Researcher: The target is a MarR family DNA-binding transcriptional regulator from Salinicoccus.

Target sequence: MDNSNLDDRLCFNLYNIQRRVNRFYSDHVLHDTDLTYTQYLVLTLLWQHEKLNLKSVAELLQLDNATVSPLVKRIESAGYVKREKDIYDQRHVYITATEAGKELEEKIGRRHTLFIDNLSLEADEIQGLLDTLKQIDSNLNKLKTTQH

Starting antibody Fv, with heavy (HC) and light (LC) chains each numbered sequentially: VH: QVQLVQSGAEVKKPGSSVKVSCKASGGIVNSKRISWVRQAPGQGLEWMGWIRAKRGEKNYAQKFQGRVIITADESSNTAYMELNSLKSEDTAVYYCAKGVNVFVYSKGPLLTIQSDIWGQGTMVTVSS VL: DIVLTQTPLSLPVSLGDQASISCRSSQSIEHSYGNTEVHWYLQKPGQSPKLLIYKVSIPLSGVPDRFSGSGSGTDFTLKISRVEAEDLGVYFCSQRAKSNTRTFGAGTKLELK

The predicted pose of the binder on its target:
Amino acid sequence: MDNSNLDDRLCFNLYNIQRRVNRFYSDHVLHDTDLTYTQYLVLTLLWQHEKLNLKSVAELLQLDNATVSPLVKRIESAGYVKREKDIYDQRHVYITATEAGKELEEKIGRRHTLFIDNLSLEADEIQGLLDTLKQIDSNLNKLKTTQH
Amino acid sequence: QVQLVQSGAEVKKPGSSVKVSCKASGGIVNSKRISWVRQAPGQGLEWMGWIRAKRGEKNYAQKFQGRVIITADESSNTAYMELNSLKSEDTAVYYCAKGVNVFVYSKGPLLTIQSDIWGQGTMVTVSS
Amino acid sequence: DIVLTQTPLSLPVSLGDQASISCRSSQSIEHSYGNTEVHWYLQKPGQSPKLLIYKVSIPLSGVPDRFSGSGSGTDFTLKISRVEAEDLGVYFCSQRAKSNTRTFGAGTKLELK
């Protein structure tokens, strides 16, 4: 049931929490780097997947290539990622973290972990929240598919 | 850095009760669940229950329902497990444990996972 | 209630041997989005248990590469490719239900022949 009070509305709470988390990362997690939050997400993917092409980064972030390409170029210019040709097929180009980009993983990862720990949520609470968020995301995708 | 320090070993007679304490340092005892697990000599681990005092929530294993009381005292930052009507088979090391988030240095990407920290254990011996 | 059955209960080895420990659950263990809360602990003599492998296959920091976890559904395995003296002790599998209740296997004692 939607409530006229903003504090009880699902959409406002999602918006407000995302804005506050983004601010926290900027101020306390990324503050001594030159990374934006979205650029940090790209690095996170490269820490998780070792190497990716641009299409895969865009798909994993659910962004179009036109949005992701400038992000990757910016991070490359900052020295945190590099582009390499596949040694078995030089038509394929993939993105990997540089040594400088890998060095950030431990520092930023520790700060992220401390932030999560300070939220004092149990594993089952986090999992339940993630399950609900994934259900909302799935339903939003269905709504897009059925609208013309 | 969170540590859990438990009270010392106890020797009890059958039919009596024991109350084991678990004091947190470097963190708050009731911010997450505190679990109690026991281990009889030469035996495996047996989960007894947990408390999350900040939410007024408890869960006891069915085997201990009616005999175990798990509490927490926010002012002393200490959790307690009381086991009543002691029998010789209650002779065991009793552990408290608390969940913590840790950053893992894996062979691939680094991850934040939920681990736990354990107290040092409290030996409770029940003998007639 | 979920029951975890470990085999073997005792595993005598020589140093350098491969070791394999099985954990079978009485019911399929699968949470939402494929999340499987099966964990492995090592308890060395005189110490409290310590988490070794998280969610089937994720080793904690400082866990040597010789340890690996695998499995799905009801069958889970911990392998040690080359046993060293520091690996001796009792290994427990554990599962965590949605109510945050826990069950443990009976343990597997890894010991020298």

Modeller: All structures and outcomes here are predicted rather than measured, and real binding may differ.

Researcher: True or false: HC Pro109→Gly, in CDR-H3, strengthens binding.

Modeller: The starting design has no reliable pose, so the proline's contacts are unknown. False; predicted binding gets weaker. Glycine may make the loop too flexible, but the variant has no dependable pose to check that against.

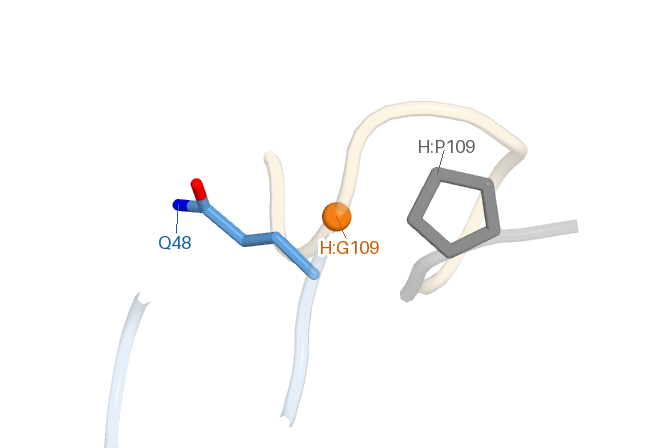
HC Pro109→Gly near target Gln48, with the old binder laid onto the new pose, the old side chain gray, the new one orange and target residues blue. In every panel, a dashed line is a polar contact in that particular model; the text counts only contacts that most of the models share.

Researcher: Is HC Val102→Ser, in the same loop, a gain or a loss?

Modeller: The valine's partners are also uncertain. Seemingly a loss, by the prediction. Serine is smaller and more polar, but with neither design placed reliably, contacts cannot explain the result.

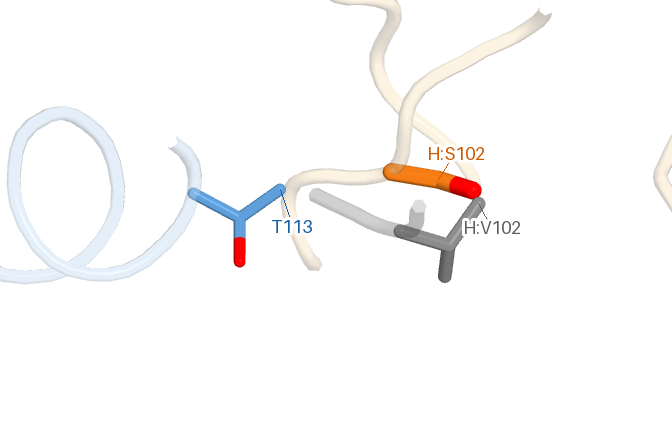
HC Val102→Ser, shown with target Thr113.

Researcher: Would you expect HC Asn101→Lys/HC Gly108→Tyr to destabilise the complex?

Modeller: Both sit in CDR-H3, with no contacts I can trust. Yes, the complex is predicted to be less stable. The pair adds charge and bulk, but the pose stays unresolved and neither can be blamed alone.

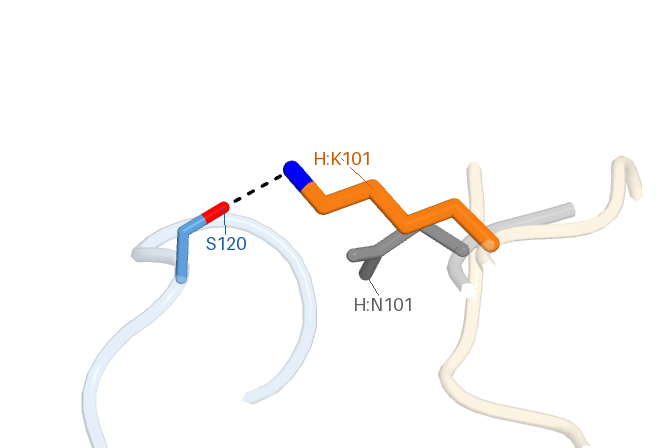
HC Asn101→Lys near target Ser120, with the old binder laid onto the new pose.

Researcher: Does HC Thr112→Leu/LC Leu60→Ile strengthen the binder's hold?

Modeller: These lie in CDR-H3 and CDR-L2, again without assignable partners. No, predicted binding stays roughly where it was. The placement is still uncertain, and the starting design remains the baseline.

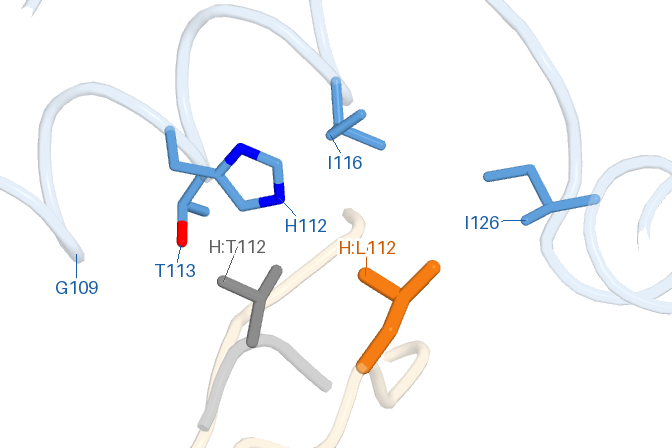
HC Thr112→Leu with target Gly109, His112, Thr113, Ile116 and Ile126.

Researcher: Would you keep HC Phe103→Leu/HC Pro109→Arg or drop it?

Modeller: Neither CDR-H3 residue has a known partner beforehand. Keep it; predicted binding improves greatly, and this becomes the baseline. The binder now takes a definite pose, with HC Leu103 against target Gly109 and Arg110, and HC Arg109 against target Gln48. Leucine may fit the helix surface better than a rigid ring, and losing proline may let the loop rearrange, but the credit belongs to the pair.

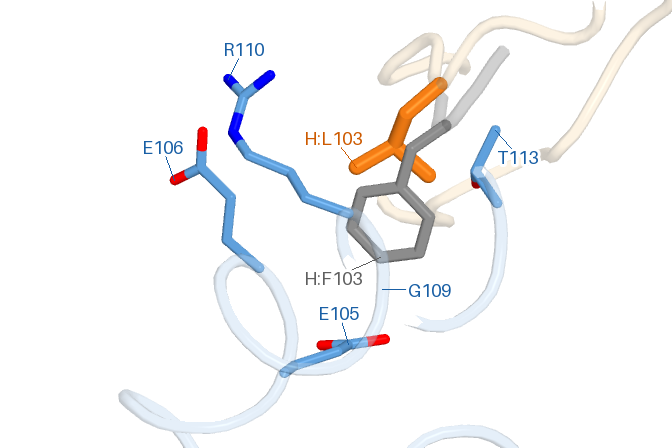
HC Phe103→Leu with target Glu105, Glu106, Gly109, Arg110 and Thr113.

Researcher: True or false: HC Arg109→Trp strengthens binding.

Modeller: The arginine rests against target Gln48. False; binding is expected to weaken, so arginine stays. Tryptophan still meets that glutamine, and the HC Leu110 backbone gains a hydrogen bond to target Glu105, so the contacts don't explain the loss. A flexible, positive side chain may simply suit this polar, acidic neighbourhood better.

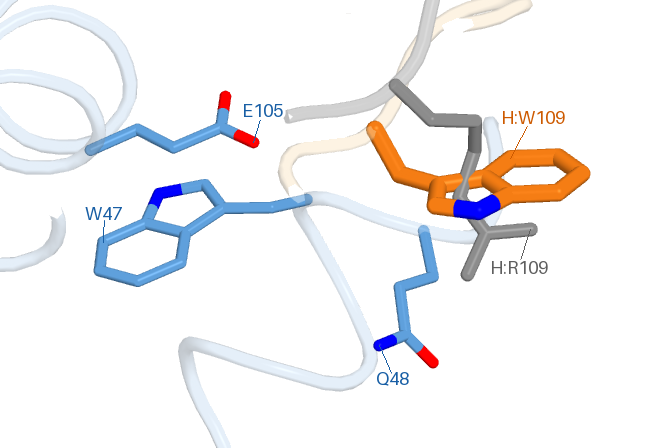
HC Arg109→Trp with target Trp47, Gln48 and Glu105.

Researcher: Do you see HC Gln114→His as a gain or a loss?

Modeller: This CDR-H3 glutamine hydrogen-bonds to target Glu122. A predicted gain, and it joins the baseline. Histidine gives up that bond and lies against target Ala123, while LC Tyr33 picks up contact with target Lys134. The compact ring may seat the binder better, outweighing one hydrogen bond.

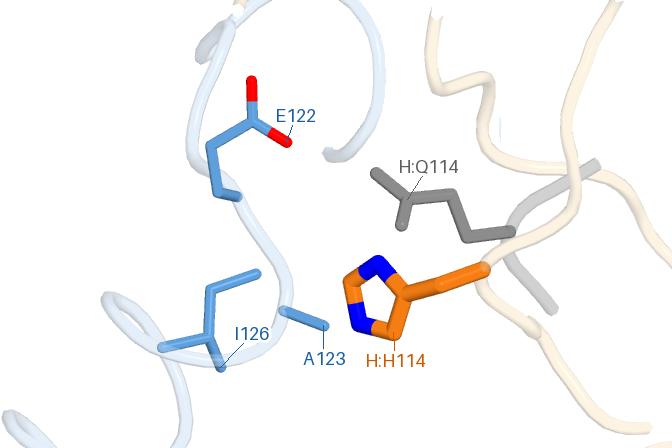
HC Gln114→His with target Glu122, Ala123 and Ile126.

Researcher: Would you expect HC Leu110→Phe to destabilise the complex?

Modeller: The leucine, also in CDR-H3, leans on target Glu105 and Glu106. No, the modelled complex is stabilised, so phenylalanine is carried forward. It keeps both contacts and adds a hydrogen bond from its backbone to target Glu105. Its broad ring probably covers the glutamates' carbon stems more fully.

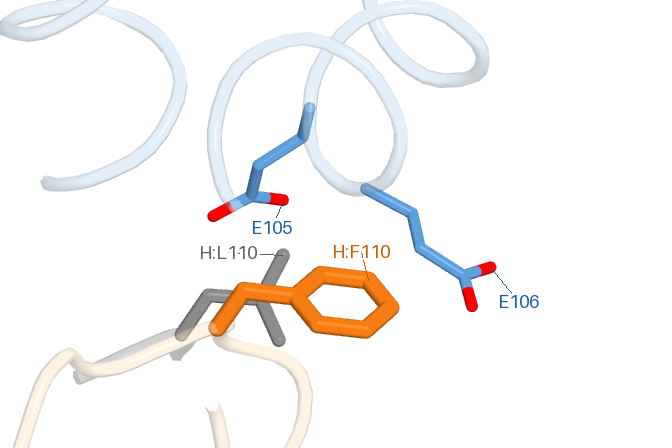
HC Leu110→Phe with target Glu105 and Glu106.

Researcher: Does HC Arg55→Ala/HC Phe110→Val strengthen the hold on the target?

Modeller: The CDR-H2 arginine forms a salt bridge with target Glu125, and the phenylalanine covers target Glu105 and Glu106. No, predicted binding gets much weaker. Alanine makes no lasting contact, and valine keeps its packing and backbone bond with target Glu105 but loses Glu106. A new hydrogen bond from HC Asn101 to target Asp117 does not compensate. The missing charge pair, the reduced packing or both could be responsible.

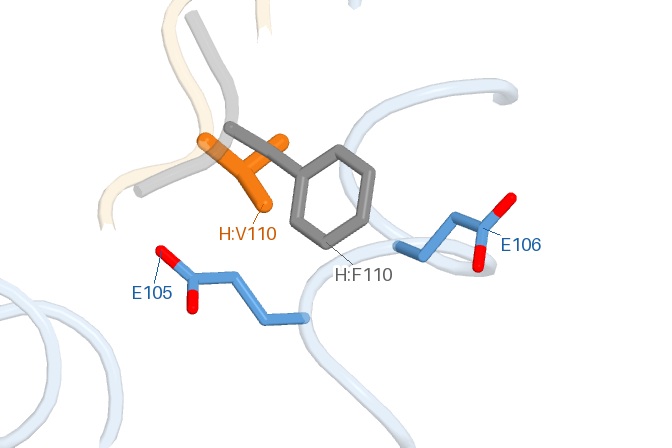
HC Phe110→Val with target Glu105 and Glu106.

Researcher: Would you keep LC Tyr33→Trp or drop it?

Modeller: This CDR-L1 tyrosine lies against target Asp131 and Lys134. Either way; predicted binding hardly shifts, so the baseline keeps tyrosine. Tryptophan retains only the lysine contact. Elsewhere, HC Arg109 gains a salt bridge with target Glu105, and touches target Trp47 while hydrogen-bonding to its backbone. These changes may offset one another.

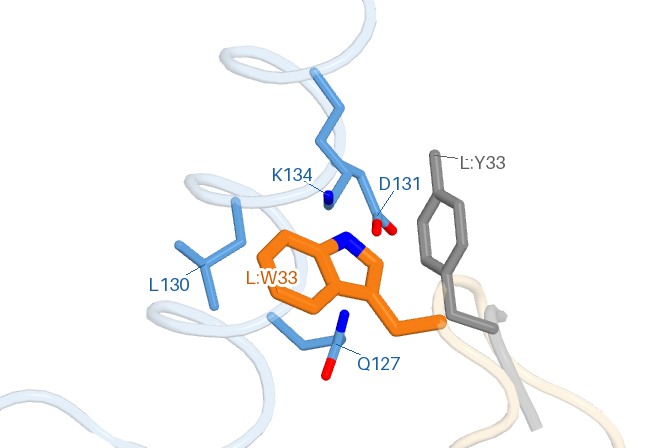
LC Tyr33→Trp with target Gln127, Leu130, Asp131 and Lys134.

Researcher: True or false: LC Tyr33→Arg strengthens binding.

Modeller: The tyrosine again starts on target Asp131 and Lys134. False; computed binding is essentially unchanged, and the baseline stands. Arginine lies along the lysine, bringing two positive charges close at no evident cost. Since tryptophan is tolerated too, this position seems permissive, at least for large side chains.

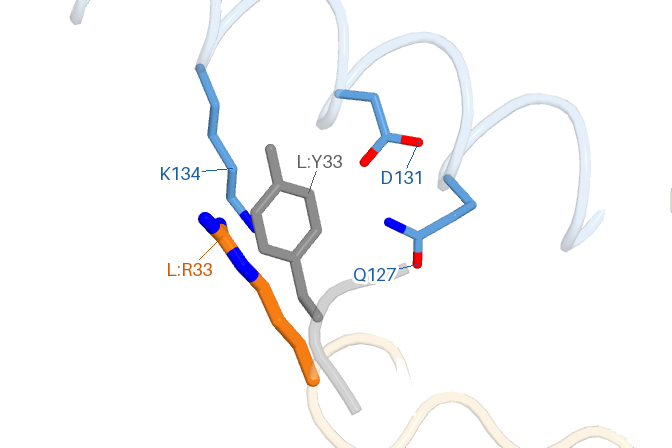
LC Tyr33→Arg with target Gln127, Asp131 and Lys134.

Researcher: Is HC Arg55→Glu/LC Ser32→Leu a gain or a loss, in your view?

Modeller: The arginine pairs with target Glu125, while the CDR-L1 serine only grazes target Gln127 and Asp131. A large predicted loss. Glutamate finds no stable partner, and leucine just brushes target Asp131. HC Arg33 gains a salt bridge to target Glu125, and the LC Ser99 backbone bonds to target Asp124, without rescuing the design. Repulsion between the glutamates is plausible. Both variants lacking HC Arg55 fare much worse, which suggests it matters, though each carries a second replacement.

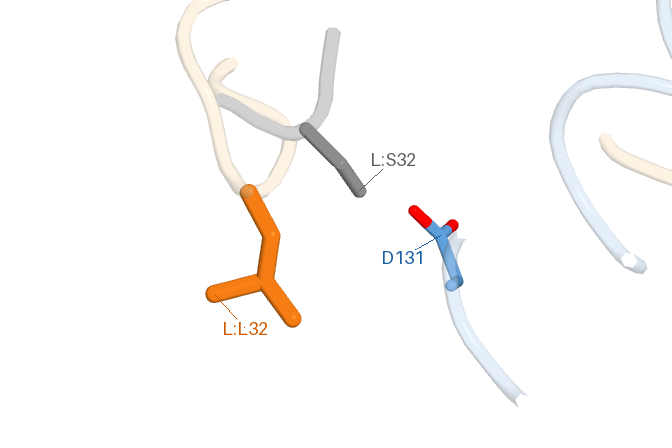
LC Ser32→Leu with target Asp131.

Researcher: Would you expect HC Phe110→His/LC Asn100→Tyr to destabilise the complex?

Modeller: The phenylalanine sits on target Glu105 and Glu106, and the CDR-L3 asparagine touches and hydrogen-bonds to target Asp124. Yes, the prediction is a less stable complex. Yet histidine keeps the old contacts and adds a hydrogen bond to target Glu105. Tyrosine also keeps its predecessor's contacts, reaches target Glu122, and bonds to the backbone of target Ala123 and Asp124. The contacts don't account for the loss; burying a more polar ring or accommodating tyrosine's bulk might.

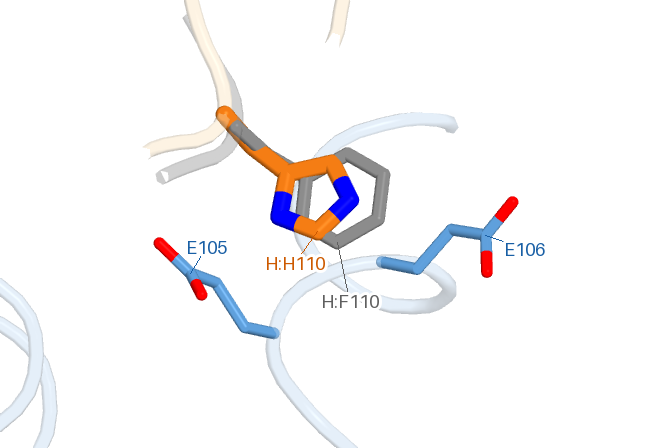
HC Phe110→His with target Glu105 and Glu106.

Researcher: Does HC Leu103→Tyr/LC Glu37→Tyr strengthen the binder's grip?

Modeller: The leucine nestles against target Gly109, Arg110 and Thr113, while the CDR-L1 glutamate has no regular partner. No, modelled binding falls sharply. HC Tyr103 keeps those contacts, touches target Glu106 and bonds to the backbone of target Glu105, while HC Phe110 loses its own bond to that residue. LC Tyr37 hydrogen-bonds to target Gln127. A ring at HC 103 may crowd the loop, consistent with phenylalanine in the starting design, but the LC replacement could contribute.

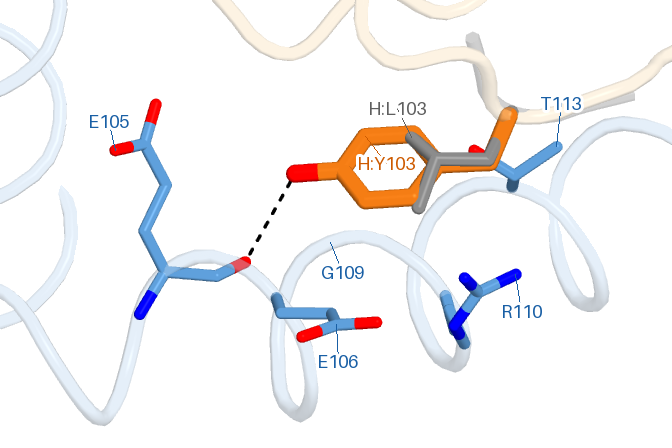
HC Leu103→Tyr with target Glu105, Glu106, Gly109, Arg110 and Thr113.

Researcher: Would you keep HC Ser31→Glu or drop it?

Modeller: This CDR-H1 serine makes only glancing contact with target Ser120. Either way; expected binding stays about level, and serine remains. Glutamate hydrogen-bonds to target Ser120, but neighbouring HC Lys32 loses its salt bridge with target Asp117, probably an even trade.

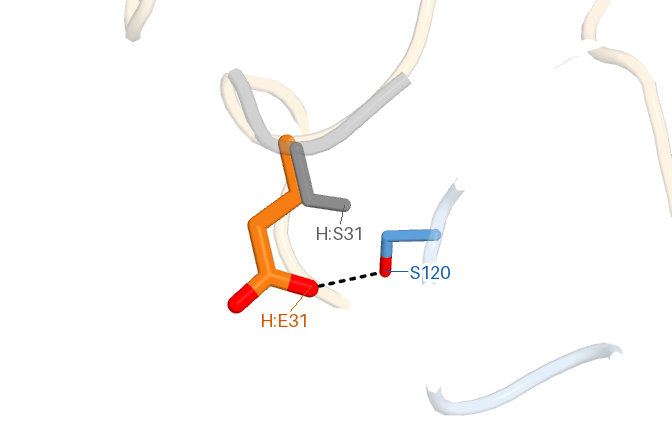
HC Ser31→Glu with target Ser120.

Researcher: Which design comes out best overall?

Modeller: The baseline carrying HC Phe103→Leu/HC Pro109→Arg/HC Leu110→Phe/HC Gln114→His, all in CDR-H3. It is predicted to bind far better than the start, with a confidently modelled interface.

Its sequence: VH: QVQLVQSGAEVKKPGSSVKVSCKASGGIVNSKRISWVRQAPGQGLEWMGWIRAKRGEKNYAQKFQGRVIITADESSNTAYMELNSLKSEDTAVYYCAKGVNVLVYSKGRFLTIHSDIWGQGTMVTVSS VL: DIVLTQTPLSLPVSLGDQASISCRSSQSIEHSYGNTEVHWYLQKPGQSPKLLIYKVSIPLSGVPDRFSGSGSGTDFTLKISRVEAEDLGVYFCSQRAKSNTRTFGAGTKLELK

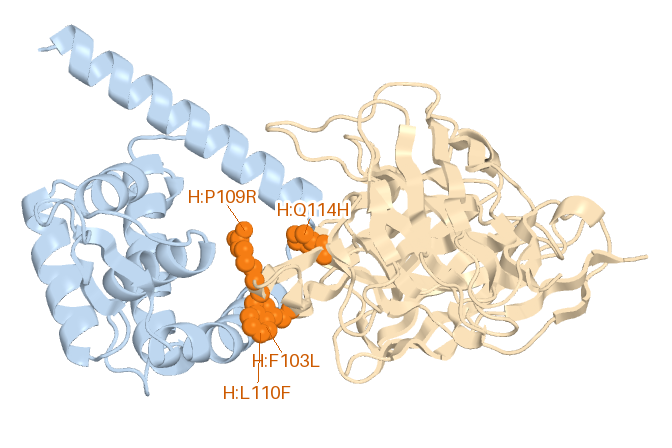
The whole final complex, with the target pale blue, the binder pale orange and side chains that differ from the start as orange spheres.

Researcher: What does this target want from a binder?

Modeller: The predictions favour a CDR-H3 fitted along the target helix from Glu105 to Asp117. That means aliphatic leucine at HC 103 and a nonpolar aromatic ring at HC 110, supported by hydrogen bonds from HC Thr112 to target Thr113 and from the HC Asn101 backbone to target Asp117. On either side, they favour arginine at HC 109 by target Gln48 and histidine at HC 114 against target Ala123.

They also favour positive side chains facing the target's acidic patch: HC Lys32 at Asp117, HC Arg33 at Asp124, and HC Arg52 and HC Arg55 at Glu125. LC Asn35 and LC Asn100 add hydrogen bonds to target Gln127 and Asp124 respectively, though no round isolates these polar pairings. LC 33 and HC 31 appear tolerant.

The predictions argue against tryptophan at HC 109 and, less certainly because the replacements are paired, against removing or reversing the charge at HC 55, a ring at HC 103, or a smaller or more polar residue at HC 110. Extra hydrogen bonds alone are a poor guide, since several variants gain them while losing predicted binding.